# Nanobody design against Erythrobacteraceae thymidylate synthase

The target is thymidylate synthase from Erythrobacteraceae, possibly a single domain of it: MDSETVIARNEDIVAREVGGETVLLDLQGGTYYGLNEVGGRIWAMLETDSHSIAAICDVLETEFDAARGELEADVKALTADLKENGLVSLTG

The starting nanobody (VHH), numbered sequentially like the target: QVQLVETGGGSVQAGDSLTLSCAASERVFSFARMGWYRQVPGKEREPVAALGKSGSLMNYADSVEGRFTISRDNAKNTMYLRMSSLKPEDTAVYYCAANLEPSEDGSFDYWGQGTQVTVSS

The predicted pose of the binder on its target:
Amino acid sequence: MDSETVIARNEDIVAREVGGETVLLDLQGGTYYGLNEVGGRIWAMLETDSHSIAAICDVLETEFDAARGELEADVKALTADLKENGLVSLTG
Amino acid sequence: QVQLVETGGGSVQAGDSLTLSCAASERVFSFARMGWYRQVPGKEREPVAALGKSGSLMNYADSVEGRFTISRDNAKNTMYLRMSSLKPEDTAVYYCAANLEPSEDGSFDYWGQGTQVTVSS
Repeated sequence: MDSETVIARNEDIVAREVGGETVLLDLQGGTYYGLNEVGGRIWAMLETDSHSIAAICDVLETEFDAARGELEADVKALTADLKENGLVSLTG
Repeated sequence: QVQLVETGGGSVQAGDSLTLSCAASERVFSFARMGWYRQVPGKEREPVAALGKSGSLMNYADSVEGRFTISRDNAKNTMYLRMSSLKPEDTAVYYCAANLEPSEDGSFDYWGQGTQVTVSS
């Protein structure tokens, strides 16, 4: 997985914002998940389009006070978590 | 050697809230996947909540129905489980667990001794 990897939401995931957190429900398995503020922002970006890790980091760099290298590492770690739980699909 | 210690257990009434803490002897929670499990006597230990390595994604068992929140504070090397709207069926021994390295099967290498939570109707 690198910065050119493209991320898209999988189907049948319903989201709701609660108190600054995003709550996801996987309708297929009935499992629910939480995302913190940064994770919720990333999830929101994927609502209408897929995006590369680089594109996501471009946006987050303007919205959060963090170094680009730190953002890339954090986004890659979250992407791995999301894929492992069947919430997103990755393409190159 | 990593040691995990749960605190915050106790007896409460249905509808109450309770927060469990899990402290580690080393800086485990900065680098690890971690979670909470519970066990009712005579039954298998079951997952309650888990926090991914990123710290940004949390997953929860269906049985907790949005009533619980897992979090961590890396500066204090402590993980938390906030439990609200407690029900008698939440009565169990609660364990925290952690891995230092990723695991494909979801297993955990380190476990606490457990803390009892009892919810009376």

All structures and binding effects described here are computed predictions, and none has been measured.

## The binder's CDR2 and CDR3 loops

What L57A/S103F does, basically, is reduce predicted binding relative to the starting design. It trims a CDR2 leucine to a methyl group and puts an aromatic ring in place of a CDR3 serine. Neither the start nor this variant docks in a reliable position, so no contacts can explain the difference. The start remains the running best.

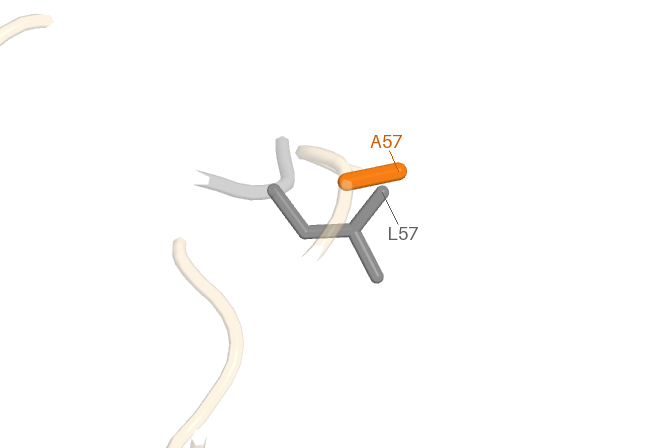
L57A, with the old binder laid onto the new pose, the old side chain in gray and the new one in orange; target residues, blue in close-ups, are too distant to appear here. The close-ups each come from a single predicted structure, whose polar contacts are dashed; the text counts only contacts that most of the models share.

The S54A/L57N variant is predicted to lose affinity for the target. Both replacements are in CDR2, where position 54 gives up a hydroxyl and position 57 trades a hydrophobic side chain for a polar amide. The placement on the target is still uncertain, which leaves the loss unexplained, and neither is kept.

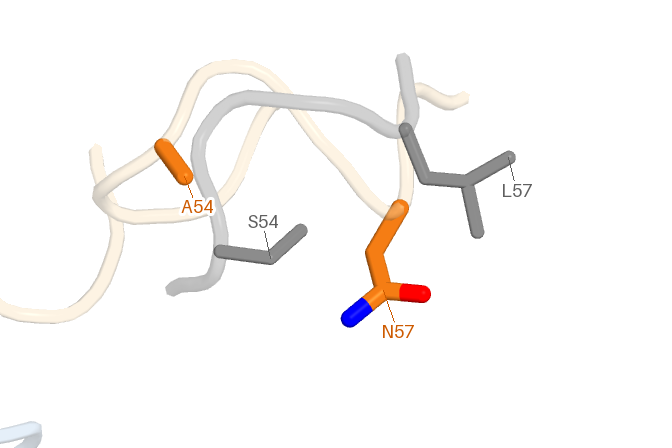
S54A and L57N, with the old binder laid onto the new pose and no target residue near enough to draw.

The S54E/N59F change seems to hurt predicted binding. It adds a negative charge and an aromatic ring to CDR2, but again there is no dependable complex to interpret. The starting design stays in place.

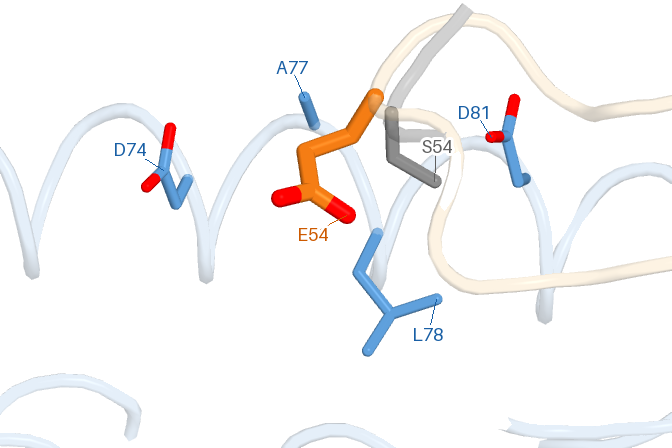
S54E with target residues D74, A77, L78 and D81.

G55T/L57F is a predicted gain for binding, and it gives the first well-defined complex. Binder F57 settles among target Y33 and L35 on a strand, L78, D81, L82 and N85 on a helix, and L87 in a loop. This largely hydrophobic pocket is a natural home for a broad, flat ring, whereas binder T55 only grazes target N36. The contacts suggest that phenylalanine matters more, though the two replacements are not tested apart. Both enter the running best.

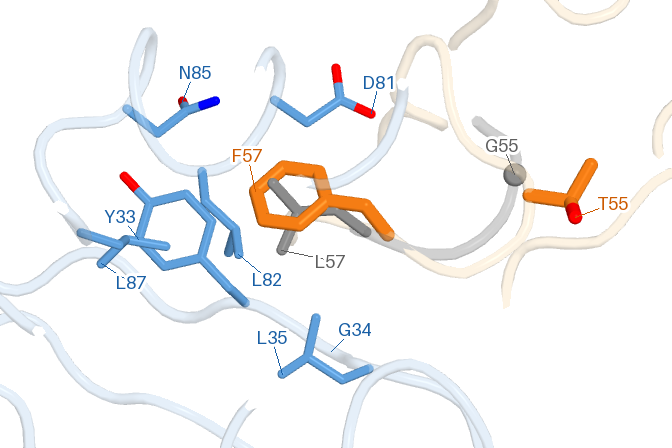
G55T and L57F with target residues Y33, G34, L35, D81, L82, N85 and L87.

## CDR2 between the target's strand and helix

What S56A/F57L does, basically, is weaken predicted binding. In the running best, binder S56 hydrogen-bonds to target N36, also pairs with it backbone to backbone, and rests against target L78. The variant removes the serine hydroxyl and returns position 57 to leucine, and the defined binding mode disappears. Leucine may fill the pocket less well than a ring, but the lost hydroxyl could also contribute. Both replacements are dropped.

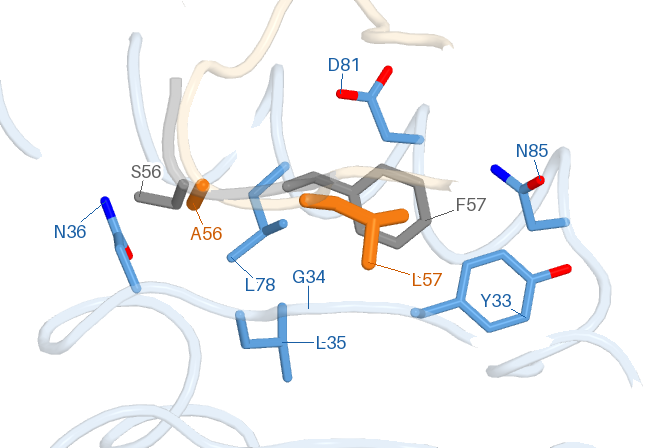
S56A and F57L with target residues Y33, L35, N36, L78, D81 and N85.

The R33G/S54M variant is expected to lose much of its affinity, and it no longer docks convincingly. Binder R33, in CDR1, has no lasting contact with the target, while binder S54 lies against target A77 and L78 and hydrogen-bonds through its backbone to target D81. Methionine may be too long for that spot on the helix, and glycine may loosen CDR1. The running best is unchanged.

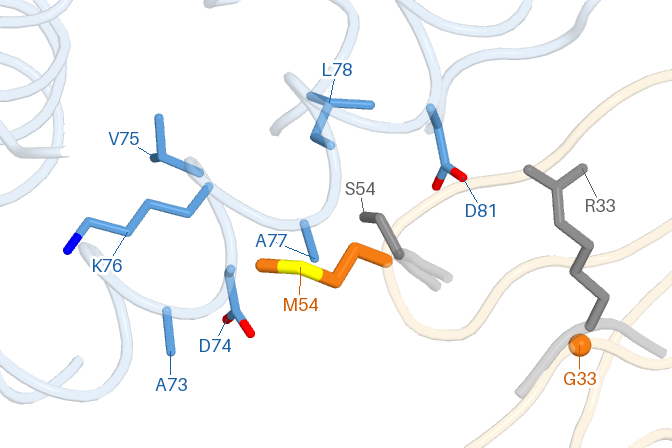
R33G and S54M, with the variant laid onto the earlier design's pose, near target residues D74, A77, L78 and D81.

The S54R/F57N change seems to hurt predicted binding badly. A long, charged arginine replaces the small serine against the helix, and a polar amide replaces the ring among the target's leucines. No reliable complex remains. Asparagine is probably a poor match for such a greasy pocket, although either replacement could be responsible, and neither is retained.

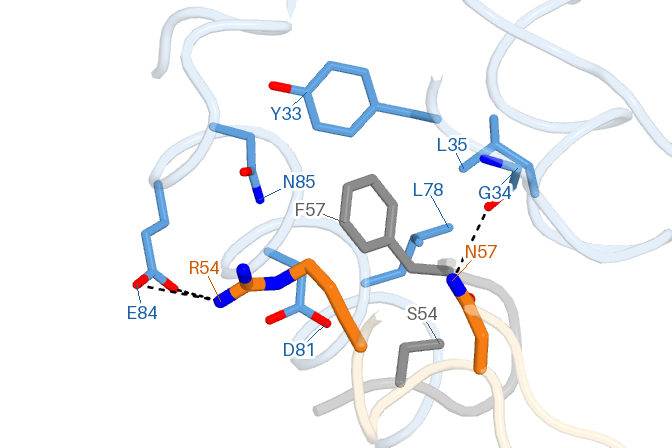
S54R and F57N with target residues Y33, L35, L78, D81, E84 and N85.

R33T/N59K is a large predicted gain for binding. Binder K59 lies along target Y33, as the asparagine did, and adds a hydrogen bond to target N85. Lysine's longer chain plausibly lets it cover the ring and still reach the helix. Nearby, binder M58 picks up a contact with target L35 as F57 loses its own, and binder D62 forms a hydrogen bond to target T31.

Binder T33, like the arginine before it, makes no consistent target contact, but an indirect contribution cannot be excluded. The pair is carried forward as the new running best.

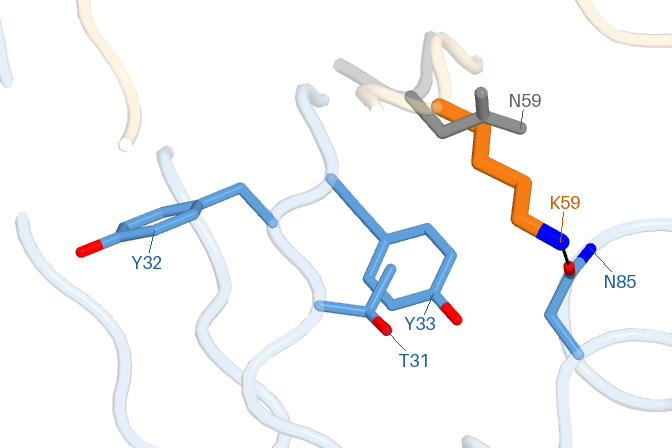
N59K with target residues T31, Y32, Y33 and N85.

## CDR2 around target D81, N36 and G34

What G52R/S56T does, basically, is cut predicted binding sharply. Binder G52 only brushes target D81, and arginine forms a salt bridge there, with binder K59 also gaining a contact with target T31. However, binder K53 loses its backbone hydrogen bond and close packing with D81, along with its salt bridge to target E84. T56 still hydrogen-bonds to target N36 but lacks the serine's backbone pairing and its contact with target L78.

The bulkier side chains may push the loop out of position, so a new salt bridge is no guarantee of a better interface. The variant is set aside.

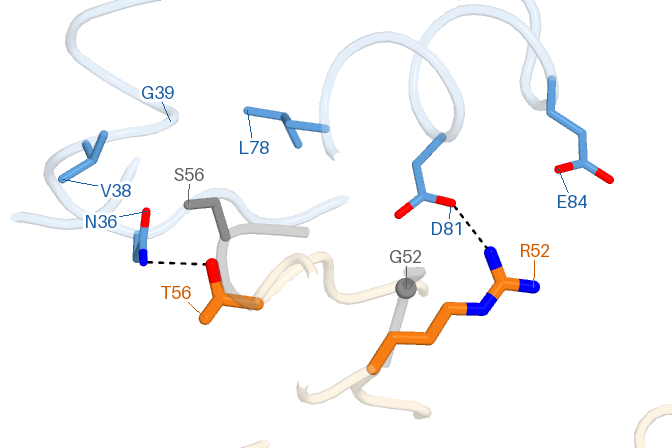
G52R and S56T with target residues N36, L78, D81 and E84.

The S54I/F57V variant is predicted to lose a great deal of affinity, and its position on the target becomes uncertain. Both new side chains are hydrophobic and branch close to the backbone. Isoleucine may crowd target A77 and L78, while valine is probably too short to span the pocket from target Y33 to L82 and L87. The running best keeps S54 and F57.

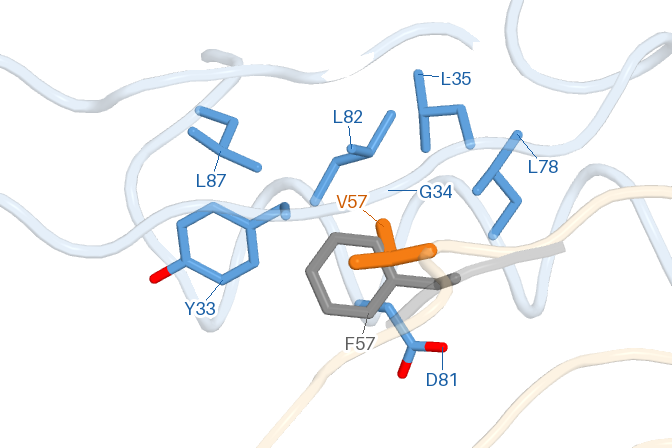
F57V with target residues Y33, L35, L78, D81, L82 and L87.

The S54N/S56A change seems to hurt predicted binding, though the complex stays defined. Binder N54 hydrogen-bonds to the backbone of target D74 but gives up the serine's contacts with A77, L78 and D81. Binder A56 preserves the backbone pairing with target N36, yet loses the other hydrogen bond to it and the contact with L78. The new bond apparently does not make up for these losses, and neither replacement is kept.

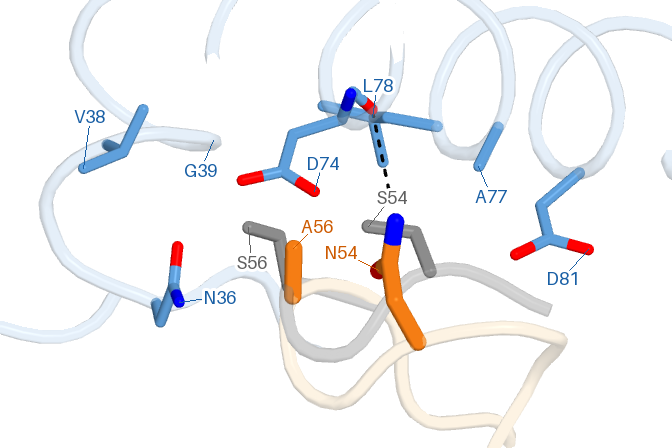
S54N and S56A with target residues N36, D74, A77, L78 and D81.

S54K/M58L is a large predicted loss for binding, with no trustworthy placement left. Binder M58 pairs backbone to backbone with target G34 and lays its side chain over G34 and L35. Leucine could in principle make the same backbone bond, but its branched shape may sit less well on the strand. Lysine also puts another long side chain at position 54, so the cause is ambiguous. The running best stands.

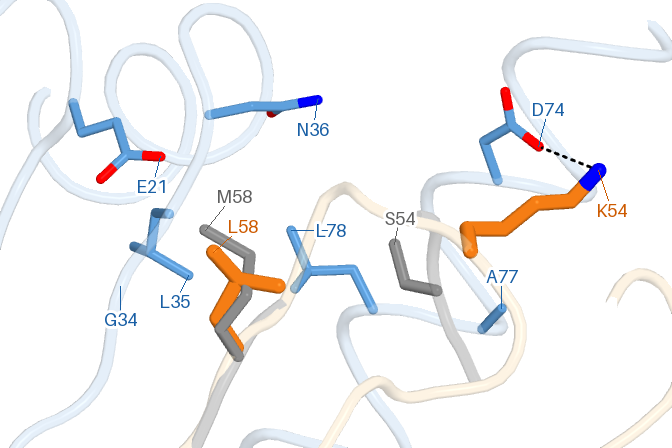
S54K and M58L with target residues G34, L35, N36, D74, A77 and L78.

What S54P/F57I does, basically, is greatly reduce predicted binding. Proline restricts the loop and has no backbone NH, which could matter where S54 bonds to target D81 through its backbone. Isoleucine keeps position 57 hydrophobic but lacks the ring's breadth. The variant has no settled binding mode in which to check either idea, and it is discarded.

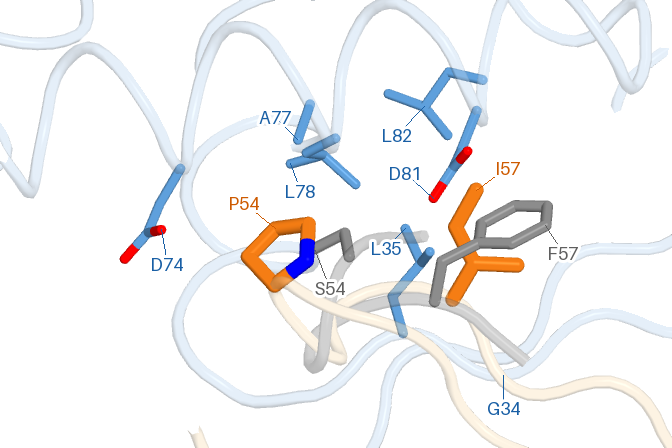
S54P and F57I with target residues L35, D74, A77, L78, D81 and L82.

The G52N/K53M variant is predicted to gain substantial affinity for the target. Binder N52 hydrogen-bonds to target D81, which glycine hardly reached. M53 has no persistent target contact, so the lysine's interactions, including salt bridges to D81 and E84, are gone. The loop also changes its hold on the helix: binder S54 releases A77, L78 and D81, while T55 now sits against A77 and L78 and hydrogen-bonds to D81.

Threonine suits that spot, offering a methyl group to the hydrophobic residues and a hydroxyl to the aspartate. This rearrangement may explain the gain, though it cannot be assigned to either replacement alone. It also suggests that losing K53's contacts is not the whole explanation for the G52R/S56T result. Both replacements join the running best.

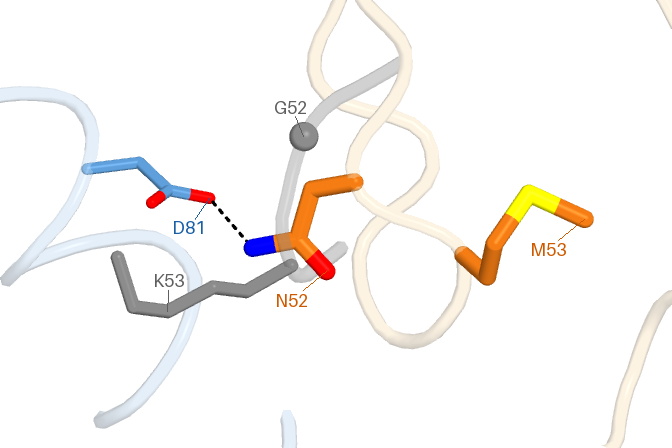
G52N and K53M beside target D81, with the old binder laid onto the new pose.

## Binder positions 55 to 58 on the helix and strand

The T55E/F57I change seems to hurt predicted binding severely, and the docking becomes unreliable. Glutamate brings a negative charge to where T55 bonds with the likewise negative target D81, so repulsion is likely. Isoleucine also removes the ring from the pocket, where F57 is by now touching target L35 again. Neither replacement is adopted.

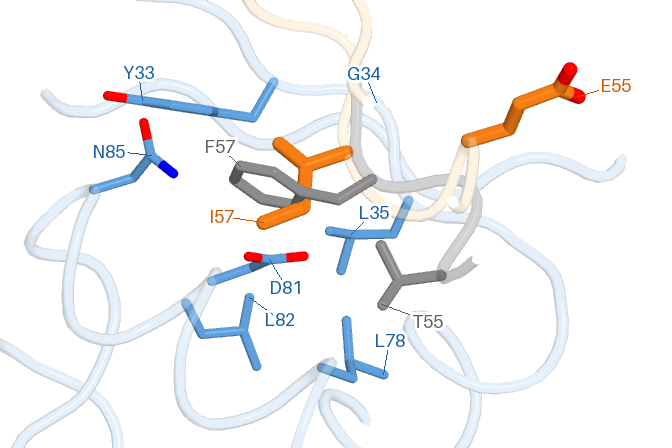
T55E and F57I with target residues Y33, L35, L78, D81, L82 and N85.

T55Q/F57Y is a heavy predicted loss for binding, again without a clear placement. Glutamine is uncharged but longer than threonine, and may not fit against target A77 and L78. Tyrosine keeps the ring but adds a hydroxyl that may be hard to accommodate among the target's leucines. Since both change together, tyrosine alone is not ruled out. The running best retains T55 and F57.

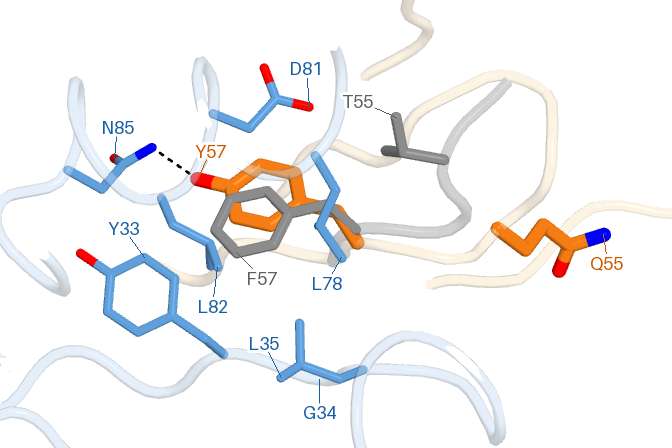
T55Q and F57Y with target residues Y33, L35, L78, D81, L82 and N85.

What F57V/M58L does, basically, is lower predicted binding by a wide margin, this time in a complex that can still be read. Binder V57 reaches only target L35 and D81, leaving Y33, L78, L82, N85 and L87 behind. L58 keeps the backbone bond to target G34 but loses methionine's packing over G34 and L35. Further along, binder Y60 loses contact with target Y33, and binder D62 exchanges its hydrogen bond to target T31 for a contact with G30. An underfilled pocket and a looser hold on the strand probably account for the loss, and the variant is not kept.

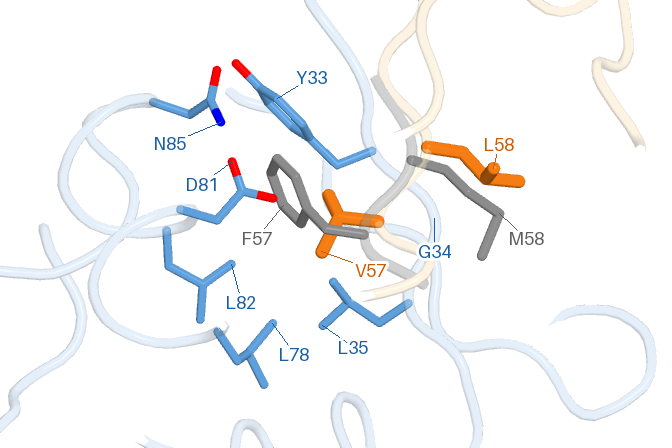
F57V and M58L with target residues Y33, G34, L35, L78, D81 and L82.

## The complete interface

The best design overall is the G52N/K53M variant, which carries R33T/G52N/K53M/G55T/L57F/N59K relative to the start. It has a well-defined modelled interface and is predicted to bind far better than the starting nanobody.

Its sequence: QVQLVETGGGSVQAGDSLTLSCAASERVFSFATMGWYRQVPGKEREPVAALNMSTSFMKYADSVEGRFTISRDNAKNTMYLRMSSLKPEDTAVYYCAANLEPSEDGSFDYWGQGTQVTVSS

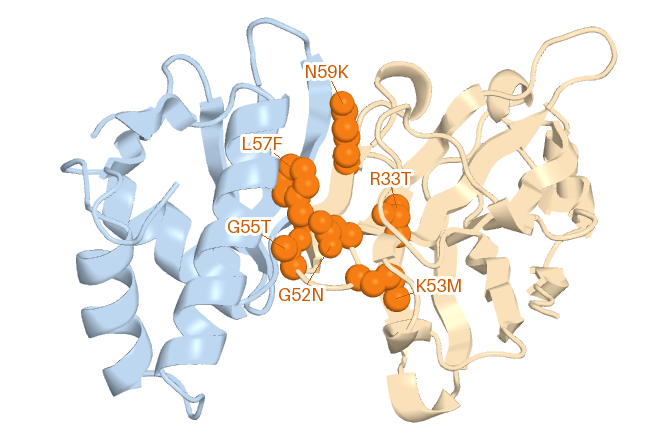
The whole final complex, with the target in pale blue, the binder in pale orange and the side chains that differ from the start as orange spheres.

## What the target wants from a binder

The predictions favor a CDR2 that bridges the target's strand and helix, with phenylalanine at binder position 57 filling the pocket lined by target Y33, L35, L78, L82 and L87. On the helix, they favor compact, neutral hydrogen-bonding side chains around target D81: asparagine at binder 52, and threonine at 55, which also covers target A77 and L78. Salt bridges from binder 53 appear dispensable.

Along the strand, the favored binder has a small serine at 56 beside target N36, methionine at 58 over G34 and L35, and lysine at 59 lying along Y33 and bonding to N85. The binder's framework extends this edge, with Y60 against target Y32 and Y33, and D62 bonding to target T31. Backbone pairing from M58 to G34 and from Y60 to Y32 holds the two chains in register.

The predictions disfavor smaller, aliphatic or polar residues at binder 57, long or acidic ones at 55, arginine at 52 and leucine at 58. Every variant that replaces S54 or S56 also fares worse. Because all replacements come in pairs, these preferences describe the combinations tried more securely than any single residue.